The target is an Asp23/Gls24 family envelope stress response protein from a Clostridiales bacterium: MIDDNRYEDIIASIAAVAAFKVNGVASLSGVAGMEGKAQKKQPKSVIVTMLPGDRVVIDVYVNAFSGVTVPDLAYDLQERIAAEVEKSTKYKVKAVNVNVAGVVFNQ

The starting binder is a 125-residue nanobody: EVQLVESGGGLVQPGGSLRLSCAASGVTSSTYAVGWFRQAPGKGREFVATHLWIDGDGRTNYADSVKGRFTISRDNAGNSVYLQMNSLRAEDTAVYYCLFLVERPGIPGSFADYWGQGTQVTVSS

Here is the predicted structure of the unmutated complex.
């Protein structure tokens, strides 16, 4: 029917853009696993898991500015990402899992 | 490597207009988003306008404070993004940053974010 990769791409891109609208997000990070590998590989910053019943789980990886309260950042990311995905697509967001992979100092 | 050069900022009277440009080099043909963000002194970075491409399908979003006054656009080659700012107000005073968000085809969720150095816009009577 509908290609799952197309909806996965749409949701991942909406989530990535939404993350930058949250104060304290410095940049997107990536899922570890290719440390030291050739730089042609691009780690994932957003992983979308499609569930039955038009539901999704979103894993997002960010670098935060120093001085940010991580629980507040995570809450703001969860709220913003879920809201924008649900507003822009038919999908409901079961969860947004926020991973703060690094800190950027001297913002 | 991707490099962004912003221009077009300056001092303008309320009600005036400015056109910001962001020239990108090193961007390959990929699904991606572009955007403009701004930061006033003592405030956090605020979203202004974004345009997202997915498989040729474009989506444009504006902050409520700029709807009807600002227009984001991009040249046909995709190497430059623009922000047309009309009916400027004192509260639009900020450093404006462009963002290119590049996603590799076939690797969903693999994004690289590229930011310009910023261009100052000052709206003052």
């Amino acid at each position: 029917m509908i290609d799952d990769n197309r909806y996965e791409d749409i949701i991942a891109s909406i989530a990535a853009v939404a993350a930058f609208k949250v104060n304290g997000v410095a940049s997107l990070s990536g899922v570890a696993g290719m440390e030291g590998k050739a730089q042609k590989k691009q780690p994932k910053s957003v992983i979308v898991t499609m569930l039955p019943g038009d539901r999704v789980v979103i894993d997002v990886y960010v670098n935060a500015f120093s001085g940010v309260t991580v629980p507040d950042l995570a809450y703001d990311l969860q709220e913003r990402i879920a809201a924008e995905v649900e507003k822009s697509t038919k999908y409901k967001v079961k969860a947004v899992n926020v991973n703060v992979a690094g800190v950027v100092f001297n913002q | 490597e991707v490099q962004l050069v912003e221009s077009g900022g300056g001092l303008v009277q309320p009600g005036g207009s400015l056109r910001l440009s962001c020239a990108a080099s090193g961007v390959t043909s990929s699904t991606y988003a572009v955007g403009w963000f701004r930061q006033a002194p003592g405030k956090g970075r605020e979203f202004v306008a974004t345009h997202l491409w997915i498989d040729g399908d474009g989506r444009t979003n504006y902050a409520d404070s700029v709807k009807g006054r600002f227009t984001i656009s991009r040249d046909n080659a995709g190497n430059s993004v623009y922000l047309q700012m009309n009916s400027l107000r004192a509260e639009d005073t900020a450093v404006y940053y462009c963002l290119f968000l590049v996603e590799r085809p076939g690797i969903p969720g693999s994004f690289a974010d590229y930011w310009g150095q910023g261009t100052q816009v000052t709206v003052s009577s």

The site includes a helical face of the target, from Asn5 to Lys21, along with strand residues Ala26 to Leu28 and Val46 and a loop from Gln42 to Ser45. The nanobody meets it with CDR2, CDR3 and several framework residues. Numbering runs sequentially along each chain and follows no antibody scheme.

All structures and binding outcomes here come from computer prediction, and none has been tested experimentally. Each variant is made from, and compared with, the current lead, which at first is the starting nanobody.

## Variant 1

Problem: What does Leu101→Phe/Gly109→Tyr, both in CDR3, do to binding?

Solution: The pair is predicted to impair binding severely. Leu101 rests against target Ala16 and Val17, while Gly109 forms backbone hydrogen bonds with target Ser45 and Val46. The variant has no reliable pose. Crowding is plausible, but neither ring can be singled out.

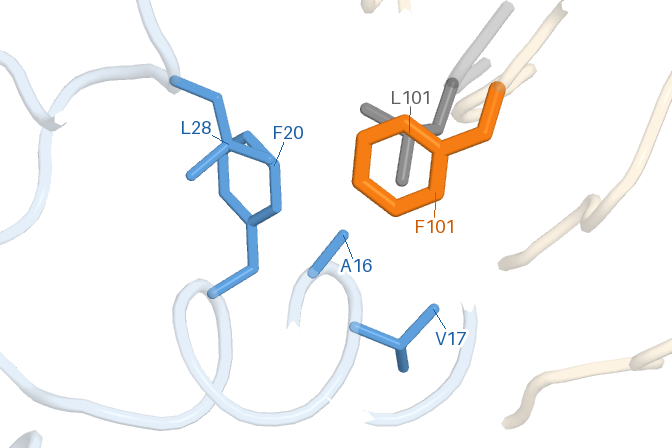
Leu101→Phe near target Ala16, Val17, Phe20 and Leu28, with the old side chain gray, the new one orange and target residues blue. Only one of the repeated predictions is pictured each time, with dashes for its possible hydrogen bonds; only those that persist from model to model count as bonds in the text.

## Variant 2

Problem: How does Asp113→Phe in CDR3 fare?

Solution: Predicted affinity is far lower. Asp113 lies against target Phe20 and Ser27 and hydrogen-bonds to the backbone of target Leu28. Phenylalanine's side chain cannot make that bond, which may be why no dependable complex emerges.

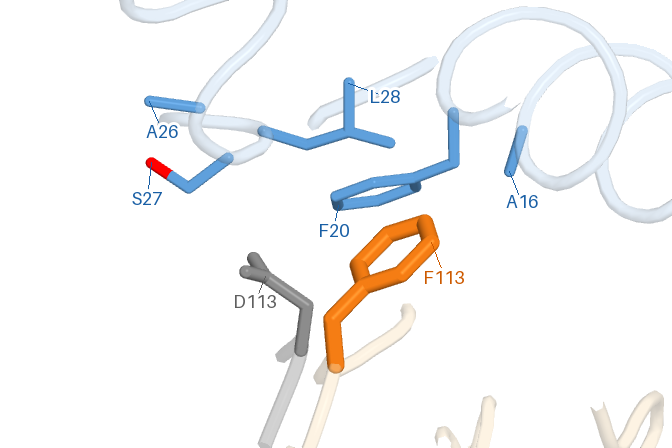
Asp113→Phe near target Phe20, Ser27 and Leu28.

## Variant 3

Problem: What follows from Asp57→Thr/Asp113→Asn?

Solution: These substitutions are expected to reduce affinity greatly, and the pose becomes uncertain. Asp57 in CDR2 has no lasting target contact. Asparagine keeps the shape of Asp113 but swaps a charged oxygen for a hydrogen-bond donor, perhaps a poor match for the target backbone. Either change could contribute.

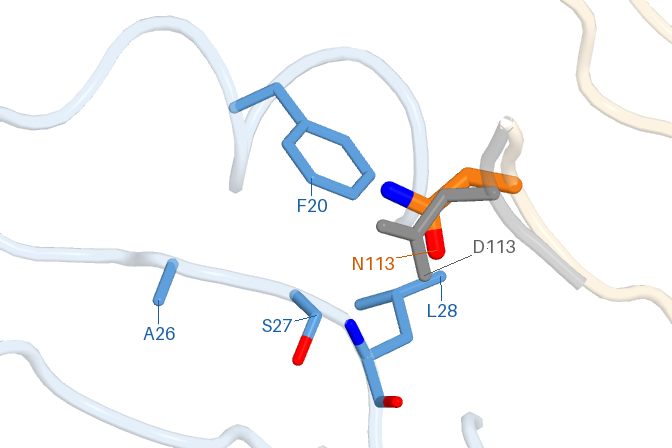
Asp113→Asn overlaid on the earlier pose, near target Phe20, Ser27 and Leu28.

## Variant 4

Problem: How does Asp55→Trp/Gly109→Phe affect binding?

Solution: Predicted affinity is about the same. In CDR2, position 55 trades a salt bridge with target Arg6 for contact with target Ile10. Phe109 keeps the backbone bonds and adds packing against target Glu8, Asp9, Ala12 and Val46. Gains and losses may cancel, and the current lead stays.

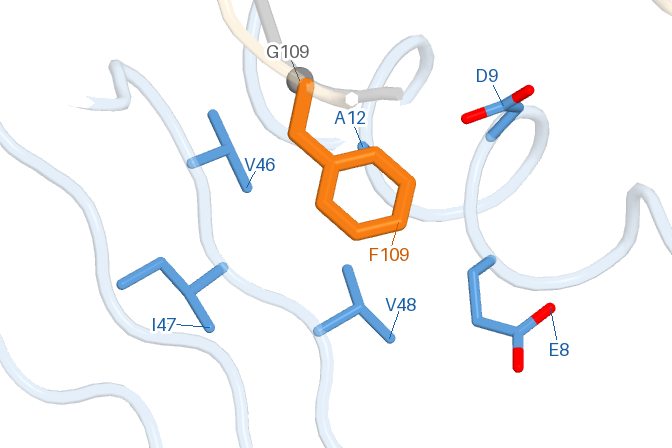
Gly109→Phe near target Glu8, Asp9, Ala12 and Val46.

## Variant 5

Problem: What is the effect of Asp57→Met?

Solution: It is predicted to impair binding. Neither side chain touches the target consistently, so the contacts do not explain the loss.

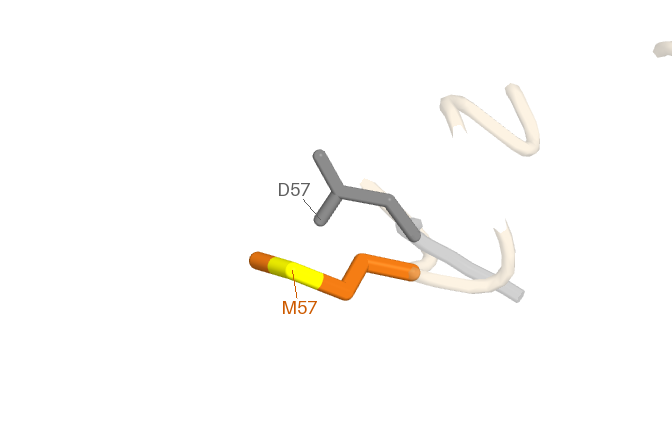
Asp57→Met, with the old binder overlaid on the new pose and no target residue close enough to draw.

## Variant 6

Problem: What happens with Thr50→Arg in CDR2?

Solution: Predicted affinity falls sharply, and no trustworthy pose remains. The compact Thr50 sits against target Val17. A long, charged side chain probably fits poorly beside this nonpolar part of the helix.

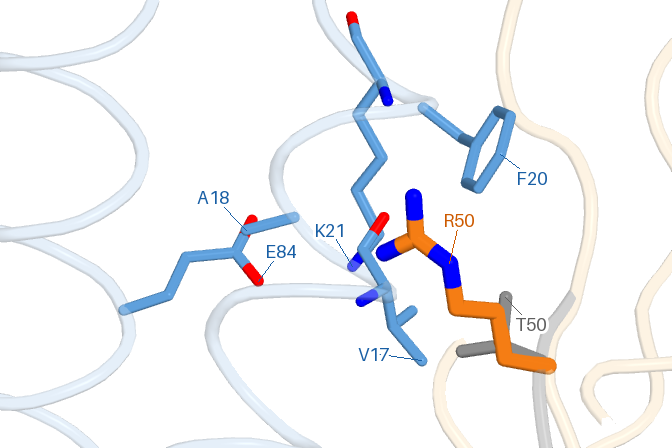
Thr50→Arg overlaid on the earlier pose, near target Val17, Phe20 and Lys21.

## Variant 7

Problem: How does Asp113→Ser compare with the current lead?

Solution: Its predicted affinity is much lower, with no settled pose. Serine can form hydrogen bonds, but it may be too short to reach the backbone of target Leu28 or cover target Phe20 as aspartate does.

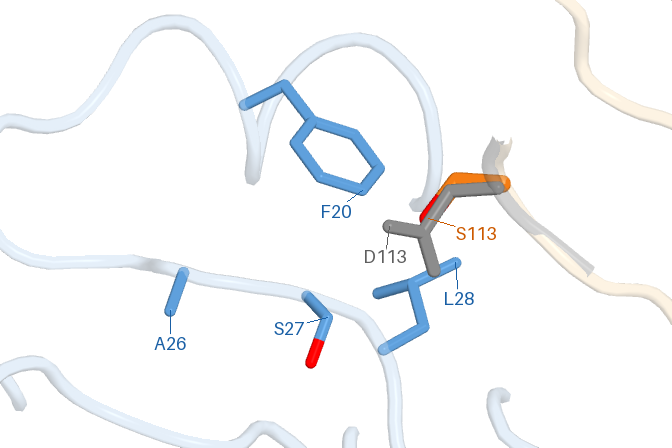
Asp113→Ser overlaid on the earlier pose, near target Phe20, Ser27 and Leu28.

## Variant 8

Problem: What does Leu101→Val/Phe111→Tyr do in CDR3?

Solution: The pair is expected to reduce affinity drastically, leaving the pose unresolved. Phe111 occupies a mostly nonpolar pocket formed by target Ala12, Ser13, Ala16, Leu28 and Val46. Tyrosine could bury an unpaired hydroxyl there, and the shorter valine could lose contact with the helix. Their effects cannot be separated.

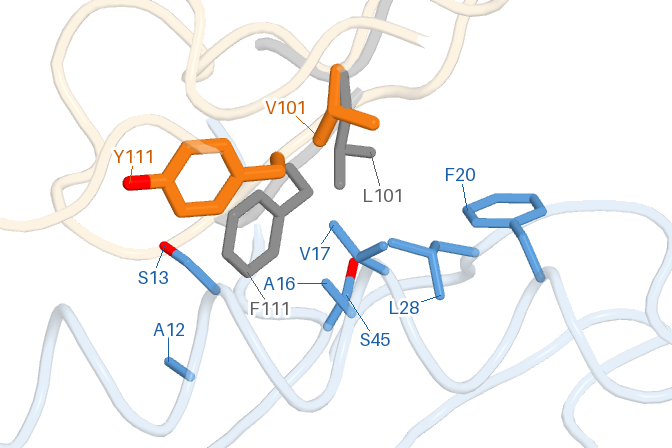
Leu101→Val/Phe111→Tyr overlaid on the earlier pose, near target Ala12, Ala16, Val17 and Leu28.

## Variant 9

Problem: How does Leu52→Tyr/Gly109→Ala fare?

Solution: Predicted affinity is essentially unchanged. In CDR2, Tyr52 keeps leucine's contacts with target Ser13 and Ile14 and also reaches target Val17. Ala109 only grazes target Ser45 and Val46, where glycine made backbone bonds. One change may offset the other, and neither is kept.

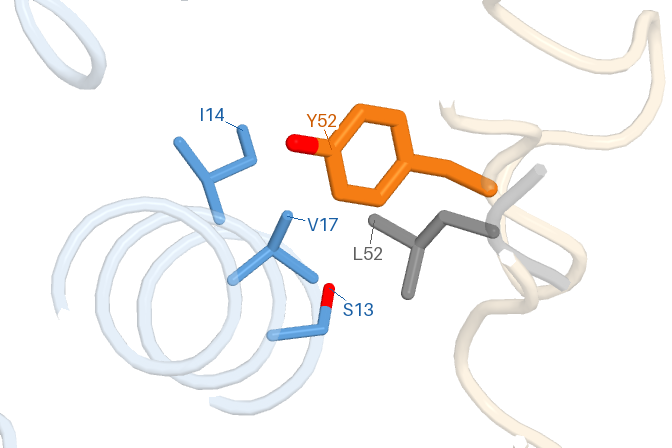
Leu52→Tyr near target Ser13, Ile14 and Val17.

## Variant 10

Problem: What follows from Glu103→Arg/Ile107→Gly, both in CDR3?

Solution: The pair is expected to enhance affinity. Glu103 places a negative charge near target Asp9, whereas Arg103 forms a salt bridge with it. Ile107 only brushes target Gln42 and Lys44, and glycine makes no lasting contact. Nearby, Ser110 loses its hydrogen bond to target Pro43, and Leu101 its contact with target Ala16.

Turning repulsion into attraction is the likeliest explanation, although it is not tested alone. Both substitutions are carried forward in the new current lead.

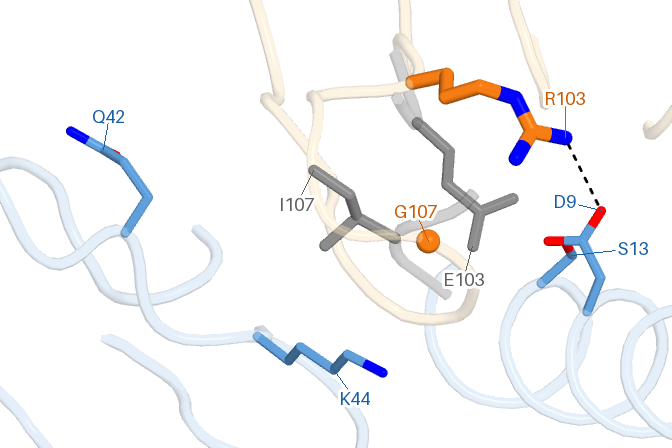
Glu103→Arg/Ile107→Gly near target Asp9, Gln42 and Lys44.

## Variant 11

Problem: What is the effect of Asp113→Tyr?

Solution: Predicted affinity holds roughly steady, so Asp113 stays. Tyrosine lies against target Phe20 and Leu28 and preserves the hydrogen bond to the latter's backbone. Its hydroxyl may supply what phenylalanine lacks, though that variant was made from the earlier lead.

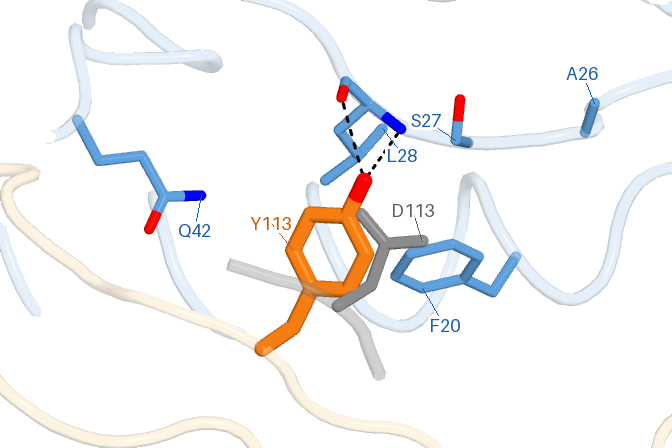
Asp113→Tyr near target Phe20, Ser27 and Leu28.

## Variant 12

Problem: What happens with Arg103→Val/Asp113→Ser?

Solution: This combination is predicted to impair binding heavily and yields no credible pose. Valine cannot form the salt bridge with target Asp9, and serine may again fall short of target Leu28. Ser113 alone was very damaging in the earlier lead, so valine's share is unknown.

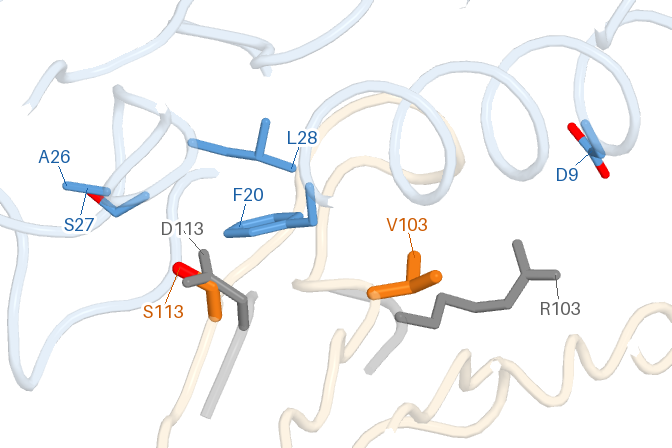
Arg103→Val/Asp113→Ser near target Asp9, Phe20 and Leu28.

## Variant 13

Problem: How does Asp55→Trp/Gly109→Asp affect binding?

Solution: Predicted affinity is far lower, and the nanobody shifts position. Trp55 again exchanges the salt bridge to target Arg6 for contact with target Ile10. Asp109 keeps the backbone bond to target Ser45 but loses that to Val46. Trp55 was tolerated alongside Phe109 in the earlier lead, so suspicion falls on the new negative charge near target Glu8 and Asp9.

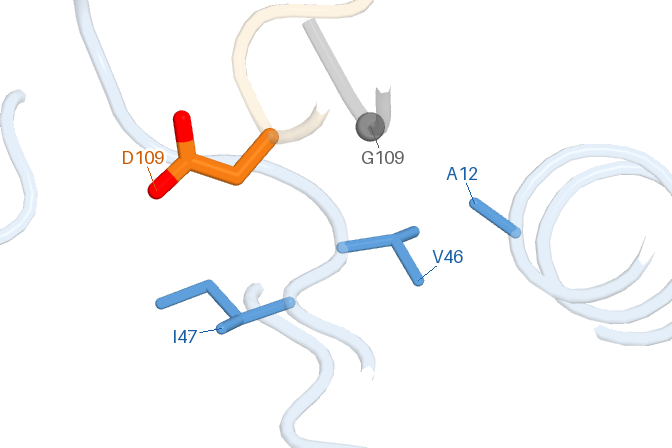
Gly109→Asp near target Ala12, Val46 and Ile47.

## Variant 14

Problem: What does Asp55→Asn/Gly109→Thr do?

Solution: It is expected to reduce affinity. Neutral Asn55 gives up the salt bridge and scarcely reaches target Arg6. Thr109 contacts target Ala12 and hydrogen-bonds to target Val46, but loses the backbone bond to target Ser45. Either loss could matter.

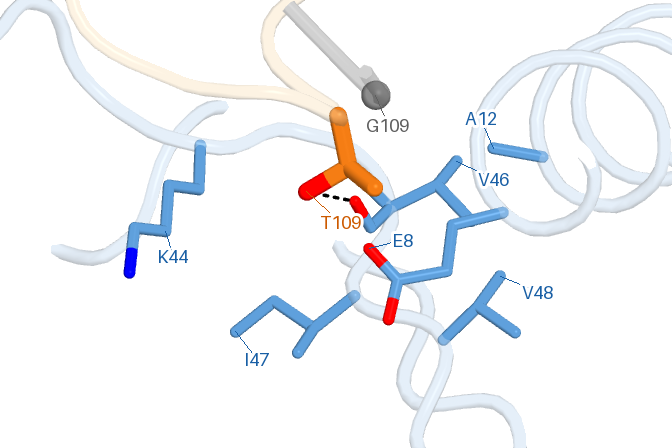
Gly109→Thr near target Glu8, Ala12 and Val46.

## Variant 15

Problem: How does Ser110→Gln in CDR3 fare?

Solution: Predicted affinity hardly moves, and serine stays. Ser110 only skims target Lys44, while glutamine lies against target Gln42 and Lys44 and hydrogen-bonds to the backbone of target Gln42 and Pro43. These bonds may merely replace bonds to water.

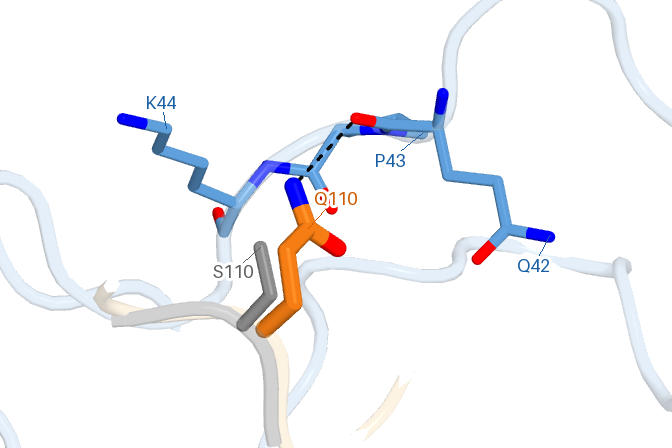
Ser110→Gln near target Gln42, Pro43 and Lys44.

## Variant 16

Problem: What follows from Pro108→Gly in CDR3?

Solution: The substitution is predicted to impair binding. Pro108 rests on target Glu8 and Asp9, and its backbone hydrogen-bonds to target Lys44. Glycine keeps only glancing contacts with target Lys44 and Ile47. Binder residues 110 and 111 gain hydrogen bonds, but these apparently cannot replace proline's packing and rigidity.

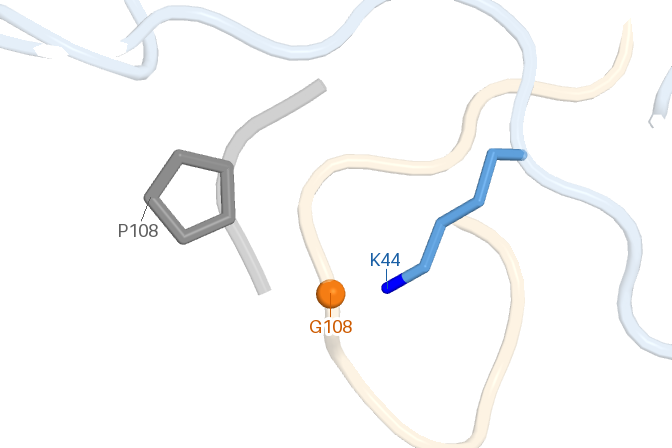
Pro108→Gly near target Lys44, with the old binder overlaid on the new pose.

## Variant 17

Problem: What is the effect of Phe111→Arg?

Solution: Predicted affinity drops steeply, and no convincing pose is found. The pocket around Phe111, lined by target Ala12, Ala16, Leu28 and Val46, offers no acidic partner, so burying a positive charge is probably costly.

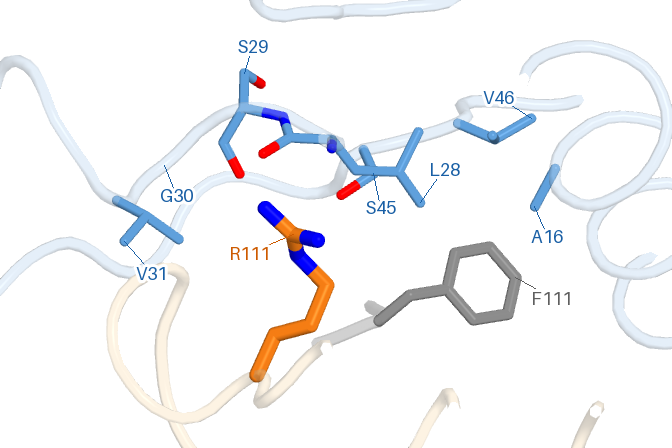
Phe111→Arg overlaid on the earlier pose, near target Ala16, Leu28 and Val46.

## Variant 18

Problem: What is the effect of Phe111→Met?

Solution: Predicted affinity is higher. Methionine gives up contact with target Ser13 but keeps Ala12, Ala16, Leu28 and Val46, and its backbone gains a hydrogen bond to target Ser45. Binder Asp113 also settles against target Leu28. A flexible nonpolar chain may fill the pocket while letting the loop sit more snugly. This variant becomes the current lead.

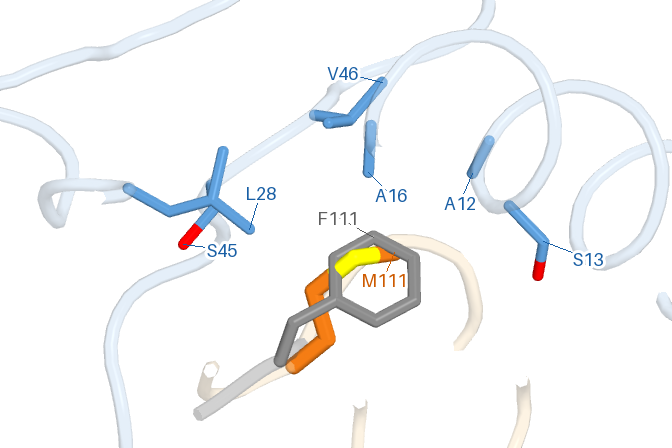
Phe111→Met near target Ala12, Ala16, Leu28, Ser45 and Val46.

## The final design

The best design overall carries Glu103→Arg/Ile107→Gly/Phe111→Met: EVQLVESGGGLVQPGGSLRLSCAASGVTSSTYAVGWFRQAPGKGREFVATHLWIDGDGRTNYADSVKGRFTISRDNAGNSVYLQMNSLRAEDTAVYYCLFLVRRPGGPGSMADYWGQGTQVTVSS

Its predicted affinity is far higher than that of the starting nanobody, and its interface is modelled with confidence.

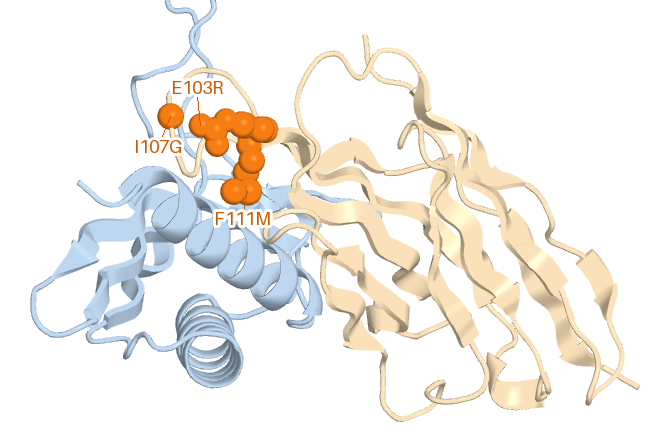
The final complex, with the target pale blue, the binder pale orange and side chains that differ from the start as orange spheres.

## What this target wants

The predictions favor a CDR3 that combines nonpolar packing with bonds to the target backbone. Position 111 needs a nonpolar side chain for the pocket between the target's helix and strands, with methionine preferred over phenylalanine. Position 113 appears to need a side chain that both covers target Phe20 and hydrogen-bonds to target Leu28, as aspartate and tyrosine do. Arginine at 103, introduced together with Gly107, complements target Asp9. Proline suits 108, and no variant replacing Gly109 surpasses its parent.

Around this loop, binder Thr50, Leu52 and Ile54 cover the target helix, while framework Phe37 and Trp115 meet target Phe20. These contacts persist from start to finish, though most are not tested individually.

The predictions argue against arginine at 50 or 111, phenylalanine or serine at 113, glycine at 108 and methionine at 57. More tentatively, they disfavor replacing Leu101 or placing negative charge near target Glu8 and Asp9. Extra contacts alone, such as those of Gln110, need not raise predicted affinity.